Binding a bacterial DUF1667 domain with a nanobody

The surface covered by this nanobody was made mostly of loops, where prolines and aliphatic side chains lay among polar and charged ones. It belonged to the target, a bacterial DUF1667 domain-containing protein.

Target sequence: MKILTCIVCPVGCKIKIDEDGNIQGARCDRGVGFVKRELLSSERILTTTVKIEGGIVRVIPVKSSRPVSKNKLRDIVKRISNISVPAPINRGDVVYEDNDVKLVATRSVPEREDV

Starting nanobody: QVQLVESGGGSVQAGGSLRLSCAASGSTSSISYMGWYRQAPGKQRELVAAIFSDGSAFYADFVKGRFTISRDNAKNTVYLQMNSLKPEDTAVYYCKANVSVEGRPYYREHYWGQGTQVTVSS

Backbone model:
């Protein structure tokens, strides 16, 4: 359950959002629009880098396959800061996946020479 | 399992051309990356060019537009067209393939060819 105060007009409606995304308490179309914009702004595509082993570069750019909750971004970044993936990587490869996020490579990286 | 056989090496004068071939056999549908590497005597093996599953290519800086990597999917063969050859290009050229494994998206099996000698005379 999330509660927002609408700032569109002086009334200041308390608008409730349940876990299924149902909106209650909006008194006008502008209040509904406000809540929809806040819901959209609560998630974003995560773009970052992941360490790569044995590639011609040390990091590979990645993005989340779906928008991720903004309040989870710090924890996700912390979890991936210590991982490393082996080259070569093809664009589109899943580089990391957990219950919160699936990260895919946004470019290809060739493998450096091997021993 | 994948087996790689290089061919097309030989001796050529500086400024000449050679076309290397790397024929893959076995379980080739899972190959996700192929690269050409070279090793001159007393030097470390180095990447020359690579081709990815989407057909895009990478070239080392020393190639400077002289080499072109390409793939014939029907023959499971990767080529390295080498033009404007220099004595510095003298080396054994190796083909490498990385194979994706179903159910393990972060893992690759690695296969090397036996190598083909390229010698460029002044």
């Amino acid at each position: 359950m999330k509660i927002l105060t609408c700032i569109v007009c002086p009334v200041g409606c308390k608008i409730k959002i349940d876990e299924d995304g149902n909106i209650q308490g909006a008194r006008c179309d502008r209040g509904v629009g406000f809540v929809k914009r806040e819901l959209l702004s609560s998630e974003r595509i995560l773009t970052t880098t992941v360490k790569i082993e044995g590639g011609i570069v040390r990091v590979i750019p990645v993005k989340s396959s779906r928008p991720v909750s903004k309040n989870k971004l710090r924890d996700i970044v912390k979890r991936i800061s210590n991982i490393s993936v082996p080259a070569p990587i093809n664009r589109g490869d899943v580089v990391y996946e957990d219950n919160d996020v699936k990260l895919v490579a946004t470019r290809s990286v060739p493998e450096r020479e091997d021993v | 399992q994948v087996q790689l056989v290089e061919s097309g090496g030989g001796s050529v004068q500086a400024g000449g051309s050679l076309r290397l071939s790397c024929a893959a056999s076995g379980s080739t549908s899972s190959i996700s990356y192929m690269g050409w590497y070279r090793q001159a005597p007393g030097k470390q093996r180095e990447l020359v060019a690579a081709i990815f599953s989407d057909g895009s290519a990478f070239y080392a800086d020393f190639v400077k537009g002289r080499f072109t990597i390409s793939r014939d999917n029907a023959k499971n063969t990767v080529y390295l067209q080498m033009n404007s050859l220099k004595p510095e290009d003298t080396a054994v050229y190796y083909c490498k393939a990385n194979v994706s494994v179903e159910g393990r998206p972060y893992y690759r099996e690695h296969y090397w060819g036996q190598g083909t000698q390229v010698t460029v005379s002044s």

Residues are numbered sequentially along each chain, without an antibody numbering scheme. All structures and binding effects here were computed, not measured, and could be mistaken.

In the starting model, the binder's Y33, F52 and F58 gathered around target P110. Binder S32 and S53 hydrogen bonded to target N90, while binder Y33, Y37, K96 and N98 made polar contacts with target E111. This design was the first running best, and each step mutated the running best and was compared with it.

Step 1 tried N98->D and Y106->F, both in CDR3, and predicted binding dropped. N98 had lain against target P88 and hydrogen bonded to E111, while Y106 had rested on target V95 and Y96. The variant could not be placed reliably. An aspartate near E111 might have been repelled, but the effects of the two mutations could not be separated.

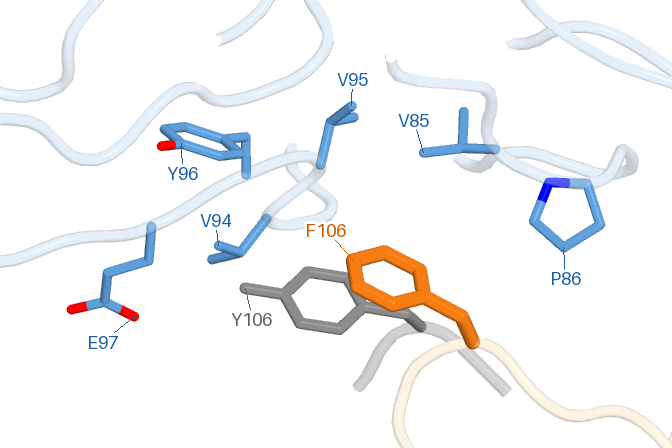
Y106->F near target V85, P86, V95 and Y96, with the old side chain in gray, the new one in orange and target residues in blue. The close-ups each come from a single predicted structure, whose polar contacts are dashed; only those that persist from model to model count as bonds in the text.

In step 2, the model estimated that A57->T diminished binding. This CDR2 alanine had made no consistent contact with the target, and the variant's position was uncertain, so the contacts offered no explanation.

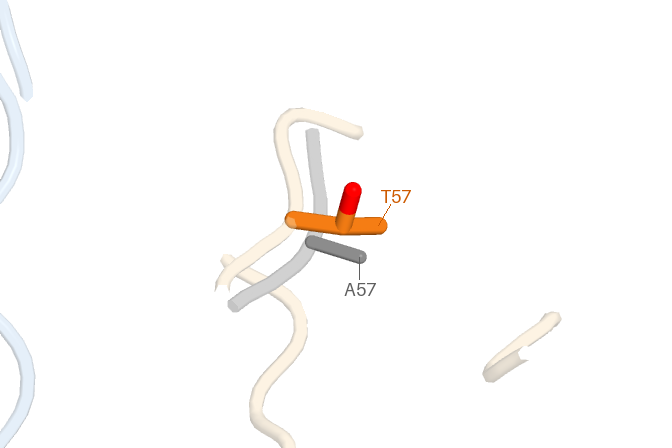
A57->T, with no target residue near enough to be drawn.

The step 3 variant, Y33->G with P105->T, lost much of its predicted affinity. In CDR1, Y33 had covered target P88, P110 and E111 and hydrogen bonded to the E111 backbone, whereas P105 in CDR3 had only grazed target V94. No dependable complex emerged. Removing the tyrosine side chain seemed the likelier cause, though it was not tested alone.

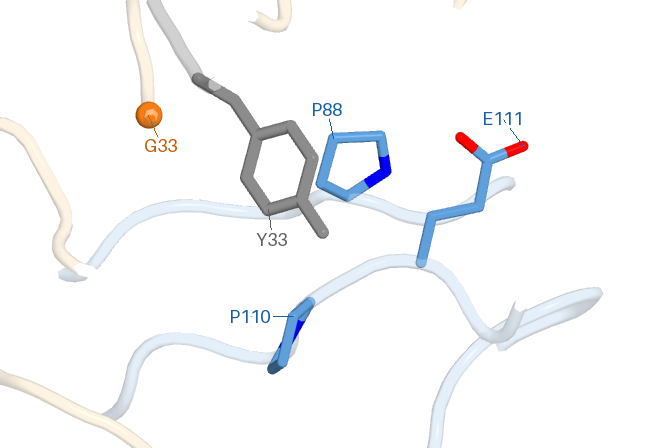
Y33->G beside target P88, P110 and E111.

Step 4 checked F52->Y, and computed affinity fell sharply. F52, in CDR2, had nestled against target N90, S108, V109 and P110, and the model could not settle on a placement for the variant. Tyrosine adds only a hydroxyl, which suggests that this site lacked either room or a hydrogen-bonding partner for it.

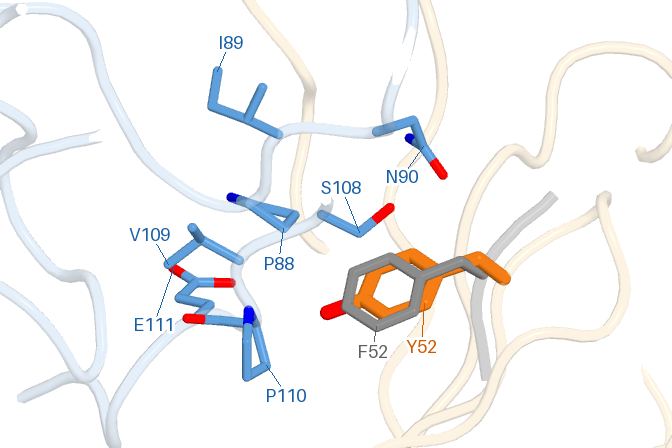
F52->Y laid onto the earlier design's pose, among target N90, S108, V109 and P110.

For Y33->V with K96->R in step 5, the predicted verdict was worse binding. The binding arrangement became uncertain. Valine lacks the reach and hydroxyl that Y33 had used at target P88, P110 and E111. Arginine keeps the charge with which K96, in CDR3, had formed a salt bridge to E111, but is bulkier. Either could have been responsible.

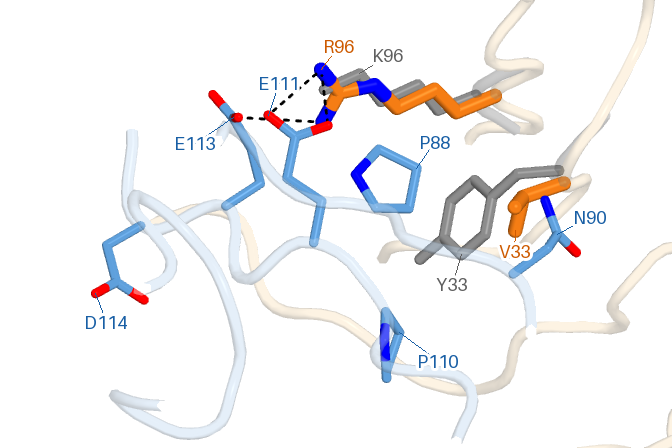
Y33->V and K96->R near target P88, P110, E111 and D114.

In step 6, S32->V with F52->N lowered predicted affinity greatly, leaving no trustworthy model of the complex. S32 in CDR1 had bonded to target N90 through its backbone, which valine could in principle also do. Swapping the F52 ring for a small polar amide beside target V109 and P110 was the more suspect change, although the pair left this unproven.

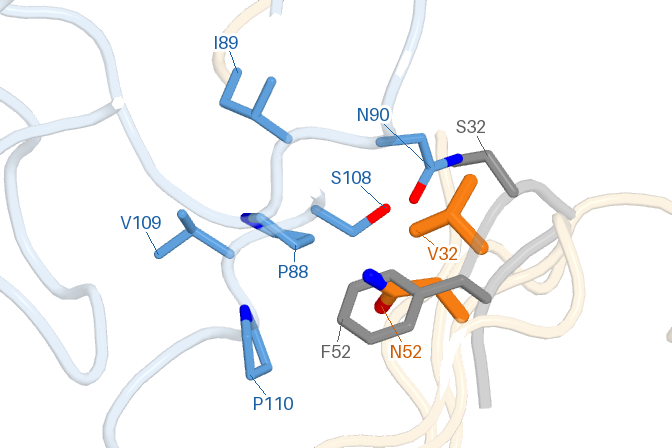
F52->N and S32->V near target N90, S108, V109 and P110.

Step 7 tried F58->W, and modelled binding rose greatly. Like the phenylalanine before it, this CDR2 tryptophan lay against target I56 and P110, and its larger ring probably covered that hydrophobic patch more fully. Elsewhere, binder L47 reached target R112, and binder K96 and W112 gained polar contacts with target D114, while binder Y37 left target E113. The variant became the running best, carrying W58 forward.

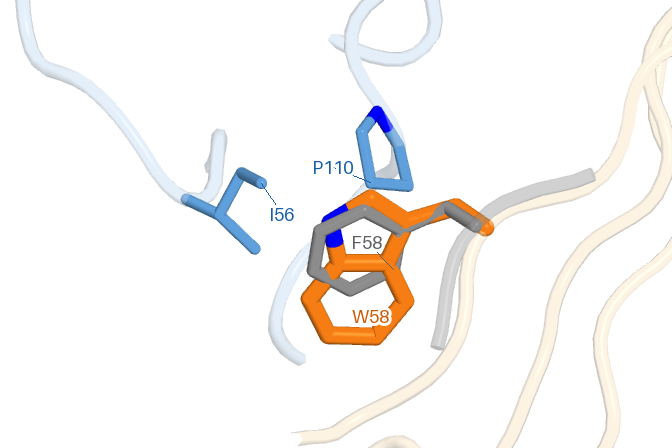
F58->W against target I56 and P110.

The model estimated that N98->K, in step 8, greatly diminished binding. Lysine still touched target P88, but lost the hydrogen bond to E111 and formed no salt bridge in its place. Binder L47 and Y106 also lost contact with target R112 and V85, respectively. A long, charged side chain may have fitted poorly against the proline, even with a glutamate nearby.

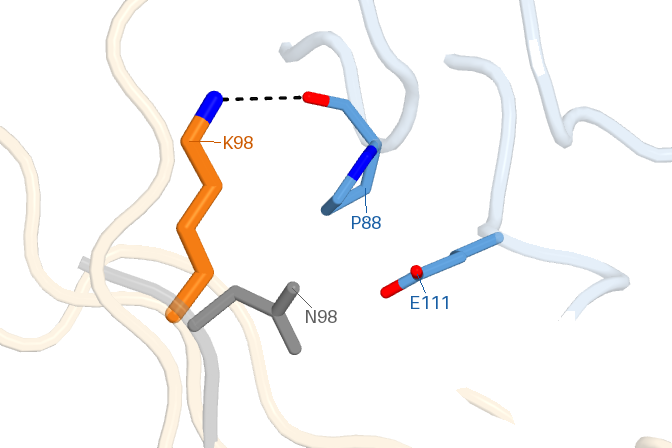
N98->K beside target P88 and E111.

The step 9 variant, N98->V with H110->R, gained a great deal of predicted affinity. V98 kept the contact with target P88 and gave up the hydrogen bond to E111. In CDR3, H110 had only brushed target E111 and D114, but R110 lay along E111, formed a salt bridge with it and hydrogen bonded to the backbone of target A87. Framework residues Y37 and R45 also picked up target E113, while L47 left R112.

Plausibly, valine supplied a compact nonpolar partner for the proline while arginine took over the glutamate, but neither was tested alone. Both mutations joined W58 in the new running best.

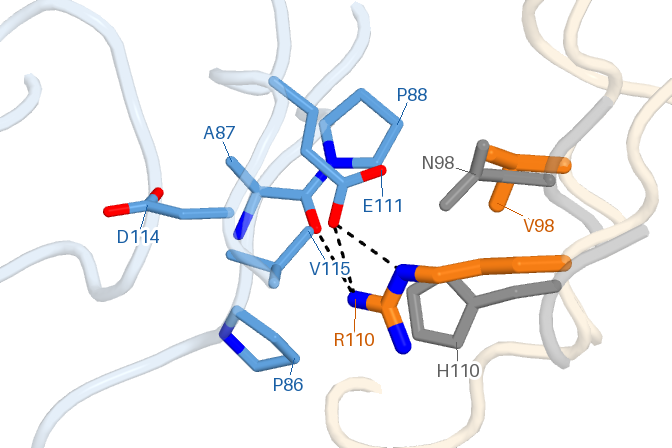
H110->R and N98->V near target A87, P88, E111 and D114.

Step 10 checked Y106->G, and computed affinity stayed about level. The tyrosine, by then resting on target V85 and P86, gave way to a glycine that scarcely reached P86. Meanwhile, binder K96 and W112 gained contacts with target E113. Either the ring had contributed little or these contacts compensated, and the running best kept Y106.

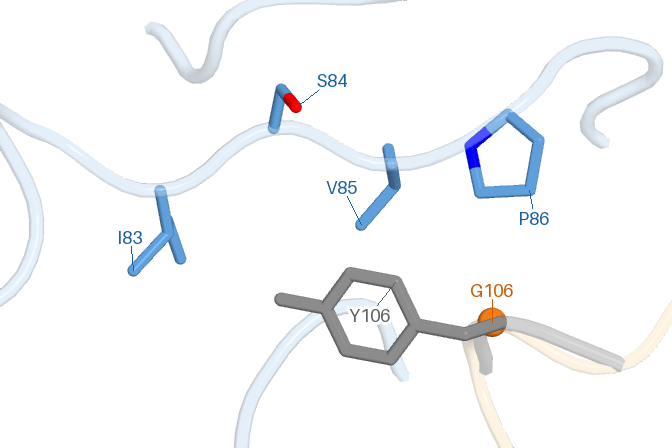
Y106->G beside target V85 and P86.

For S56->N with V98->I in step 11, the modelled verdict was weaker binding. Position 56 in CDR2 traded a glancing contact with target S108 for one with R91, and isoleucine sat against target P88 as valine had. Such similar contacts did not explain the decline.

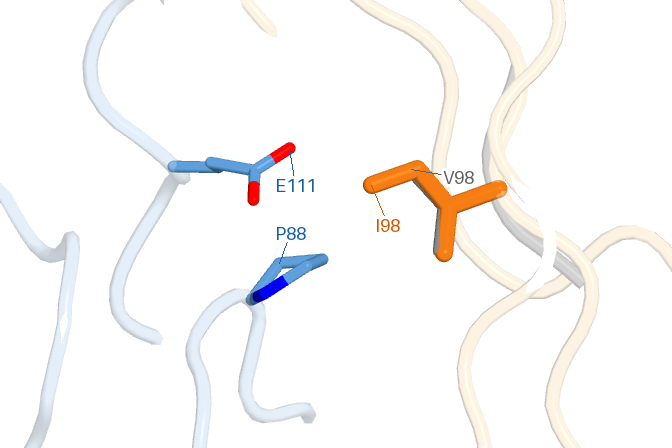
V98->I beside target P88 and E111.

In step 12, Y33->H lowered expected affinity sharply. Histidine kept target P88 but lost P110 and the hydrogen bond to the E111 backbone. Binder S32 and S53 also lost their bonds to target N90, and new contacts from binder A50 and W58 did not make up the difference. Tyrosine's length and hydroxyl apparently helped seat the neighbouring loops as well.

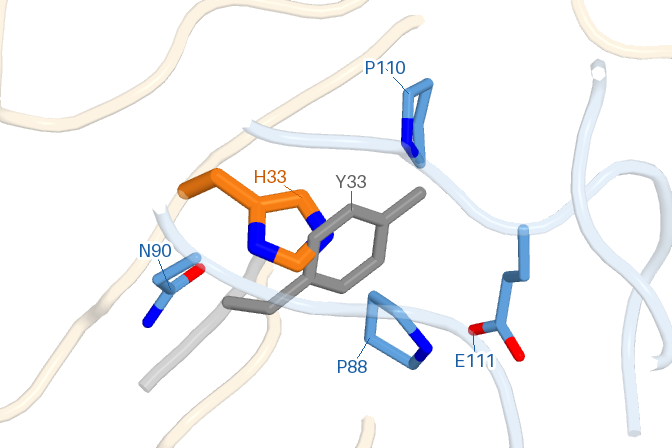
Y33->H among target P88, N90, P110 and E111.

Step 13 tried F52->A, and predicted binding dropped steeply. Alanine lost target V109 and P110 and only skimmed N90 and S108. The backbone bond from binder S53 to N90 also went, as did contacts from binder R45 and P105. A methyl group probably left empty much of the space the ring had filled.

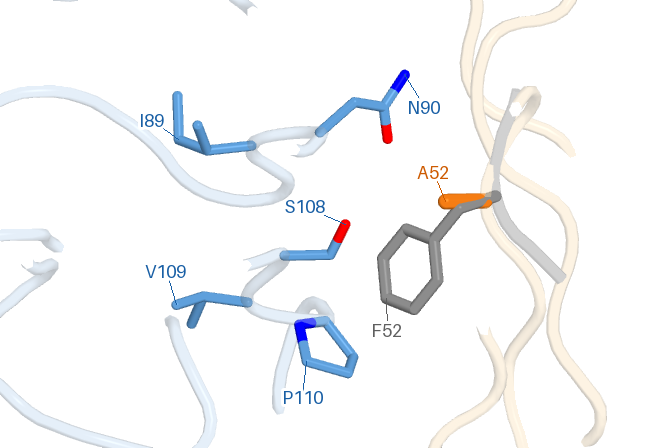
F52->A facing target N90, S108, V109 and P110.

The model estimated that S32->T, in step 14, left binding about the same. Threonine preserved the hydrogen bond to target N90, as suits a contact made through the binder's backbone. The running best retained serine.

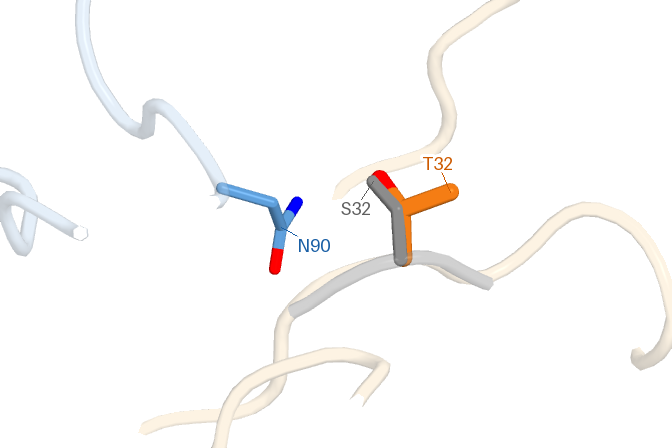
S32->T beside target N90.

The step 15 variant, F52->G with P105->A, lost heavily in predicted affinity and had no convincing placement. Glycine removed the ring that had met target N90 and S108 through P110, and alanine replaced a proline by then resting on target V95. Both changes could loosen their loops, though step 13 suggested that losing the ring would have been enough.

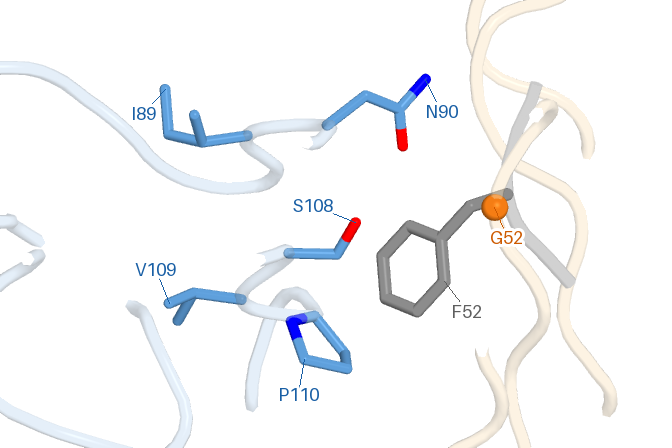
F52->G facing target N90, S108, V109 and P110.

Step 16 checked F52->V with P105->W, and computed affinity fell far. Of the target residues F52 had touched, valine kept only S108, and binder S53 lost its backbone bond to N90. W105 spread from target V95 onto V85 and P86 and hydrogen bonded to the V95 backbone. These added contacts apparently could not replace those around position 52, although the tryptophan's own effect remained unknown.

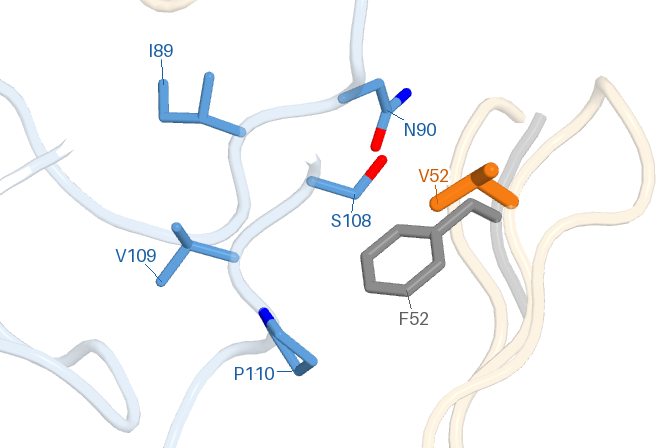
F52->V facing target N90, S108, V109 and P110.

For Y33->R in step 17, the predicted verdict was much worse binding, with no reliable fit to the target. Arginine's charge might seem suited to target E111, but Y33 had bonded to that residue's backbone and covered P88 and P110. A flexible, charged chain was probably a poor substitute for a ring against those prolines.

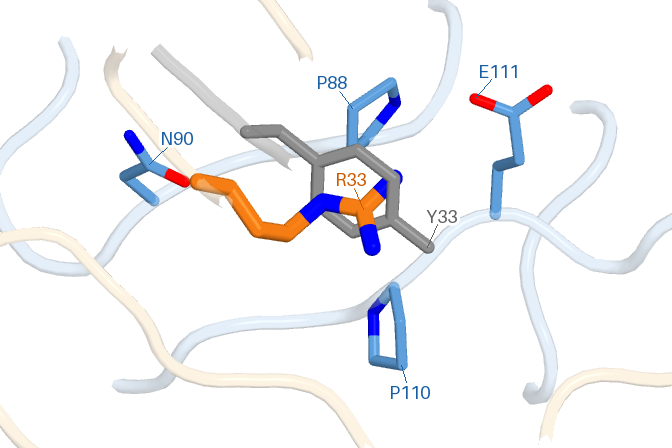
Y33->R near target P88, P110 and E111.

In step 18, S32->N with R108->Y lowered modelled affinity greatly. R108, in CDR3, had lain on target P86 and hydrogen bonded to the backbones of P86 and P88, whereas tyrosine merely touched P88. N32 lost the backbone bond to target N90, and binder F52 and S53 lost hold of N90 too. With both sets of hydrogen bonds gone, neither mutation could be singled out.

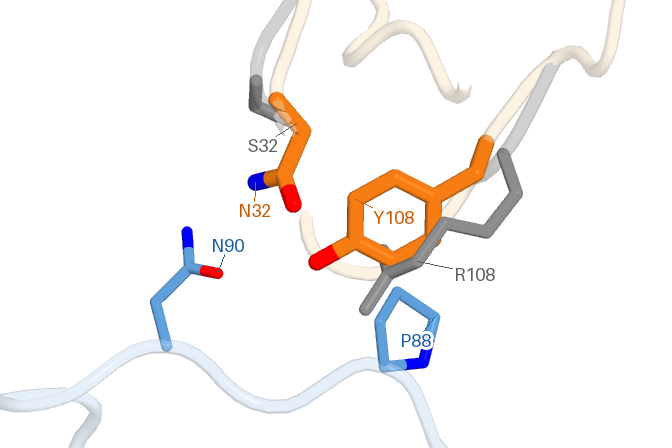
R108->Y and S32->N near target P88 and N90, with the old binder laid onto the new pose.

Step 19 tried F52->S, and predicted binding dropped. Serine kept target N90 but lost S108, V109 and P110, and binder S53 again lost its backbone bond to N90. This fitted a need for the ring, though the contacts did not establish why serine cost less than alanine.

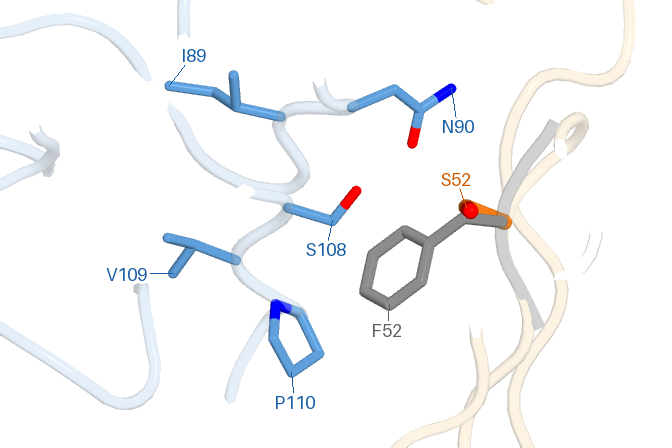
F52->S facing target N90, S108, V109 and P110.

The best design overall was the one from step 9, carrying F58->W, N98->V and H110->R. Its interface was modelled with confidence, and it was predicted to bind far better than the starting nanobody.

Final nanobody: QVQLVESGGGSVQAGGSLRLSCAASGSTSSISYMGWYRQAPGKQRELVAAIFSDGSAWYADFVKGRFTISRDNAKNTVYLQMNSLKPEDTAVYYCKAVVSVEGRPYYRERYWGQGTQVTVSS

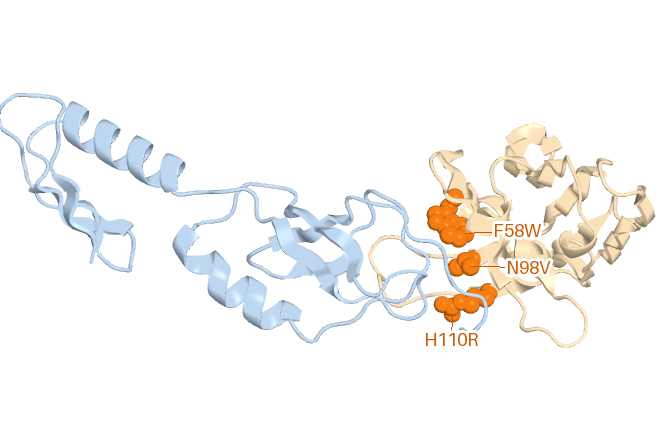
The whole final complex, with the target in pale blue, the binder in pale orange and the side chains that differ from the start as orange spheres.

On this target, the predictions favored aromatic side chains around P110: tyrosine at binder position 33, spanning the prolines and bonding to the E111 backbone, phenylalanine at 52, and tryptophan at 58, which also covered target I56. Near target P88 and E111, they favored binder V98 together with R110, alongside the retained K96 salt bridge and the R108 bonds to the target backbone. At target N90, they favored preserving the hydrogen bonds from binder S53 and from a serine or threonine at 32.

Binder position 106 tolerated the loss of its ring. The predictions argued against lysine at 98, threonine at 57, and every replacement tried for Y33 or F52, even the addition of a hydroxyl to the phenylalanine.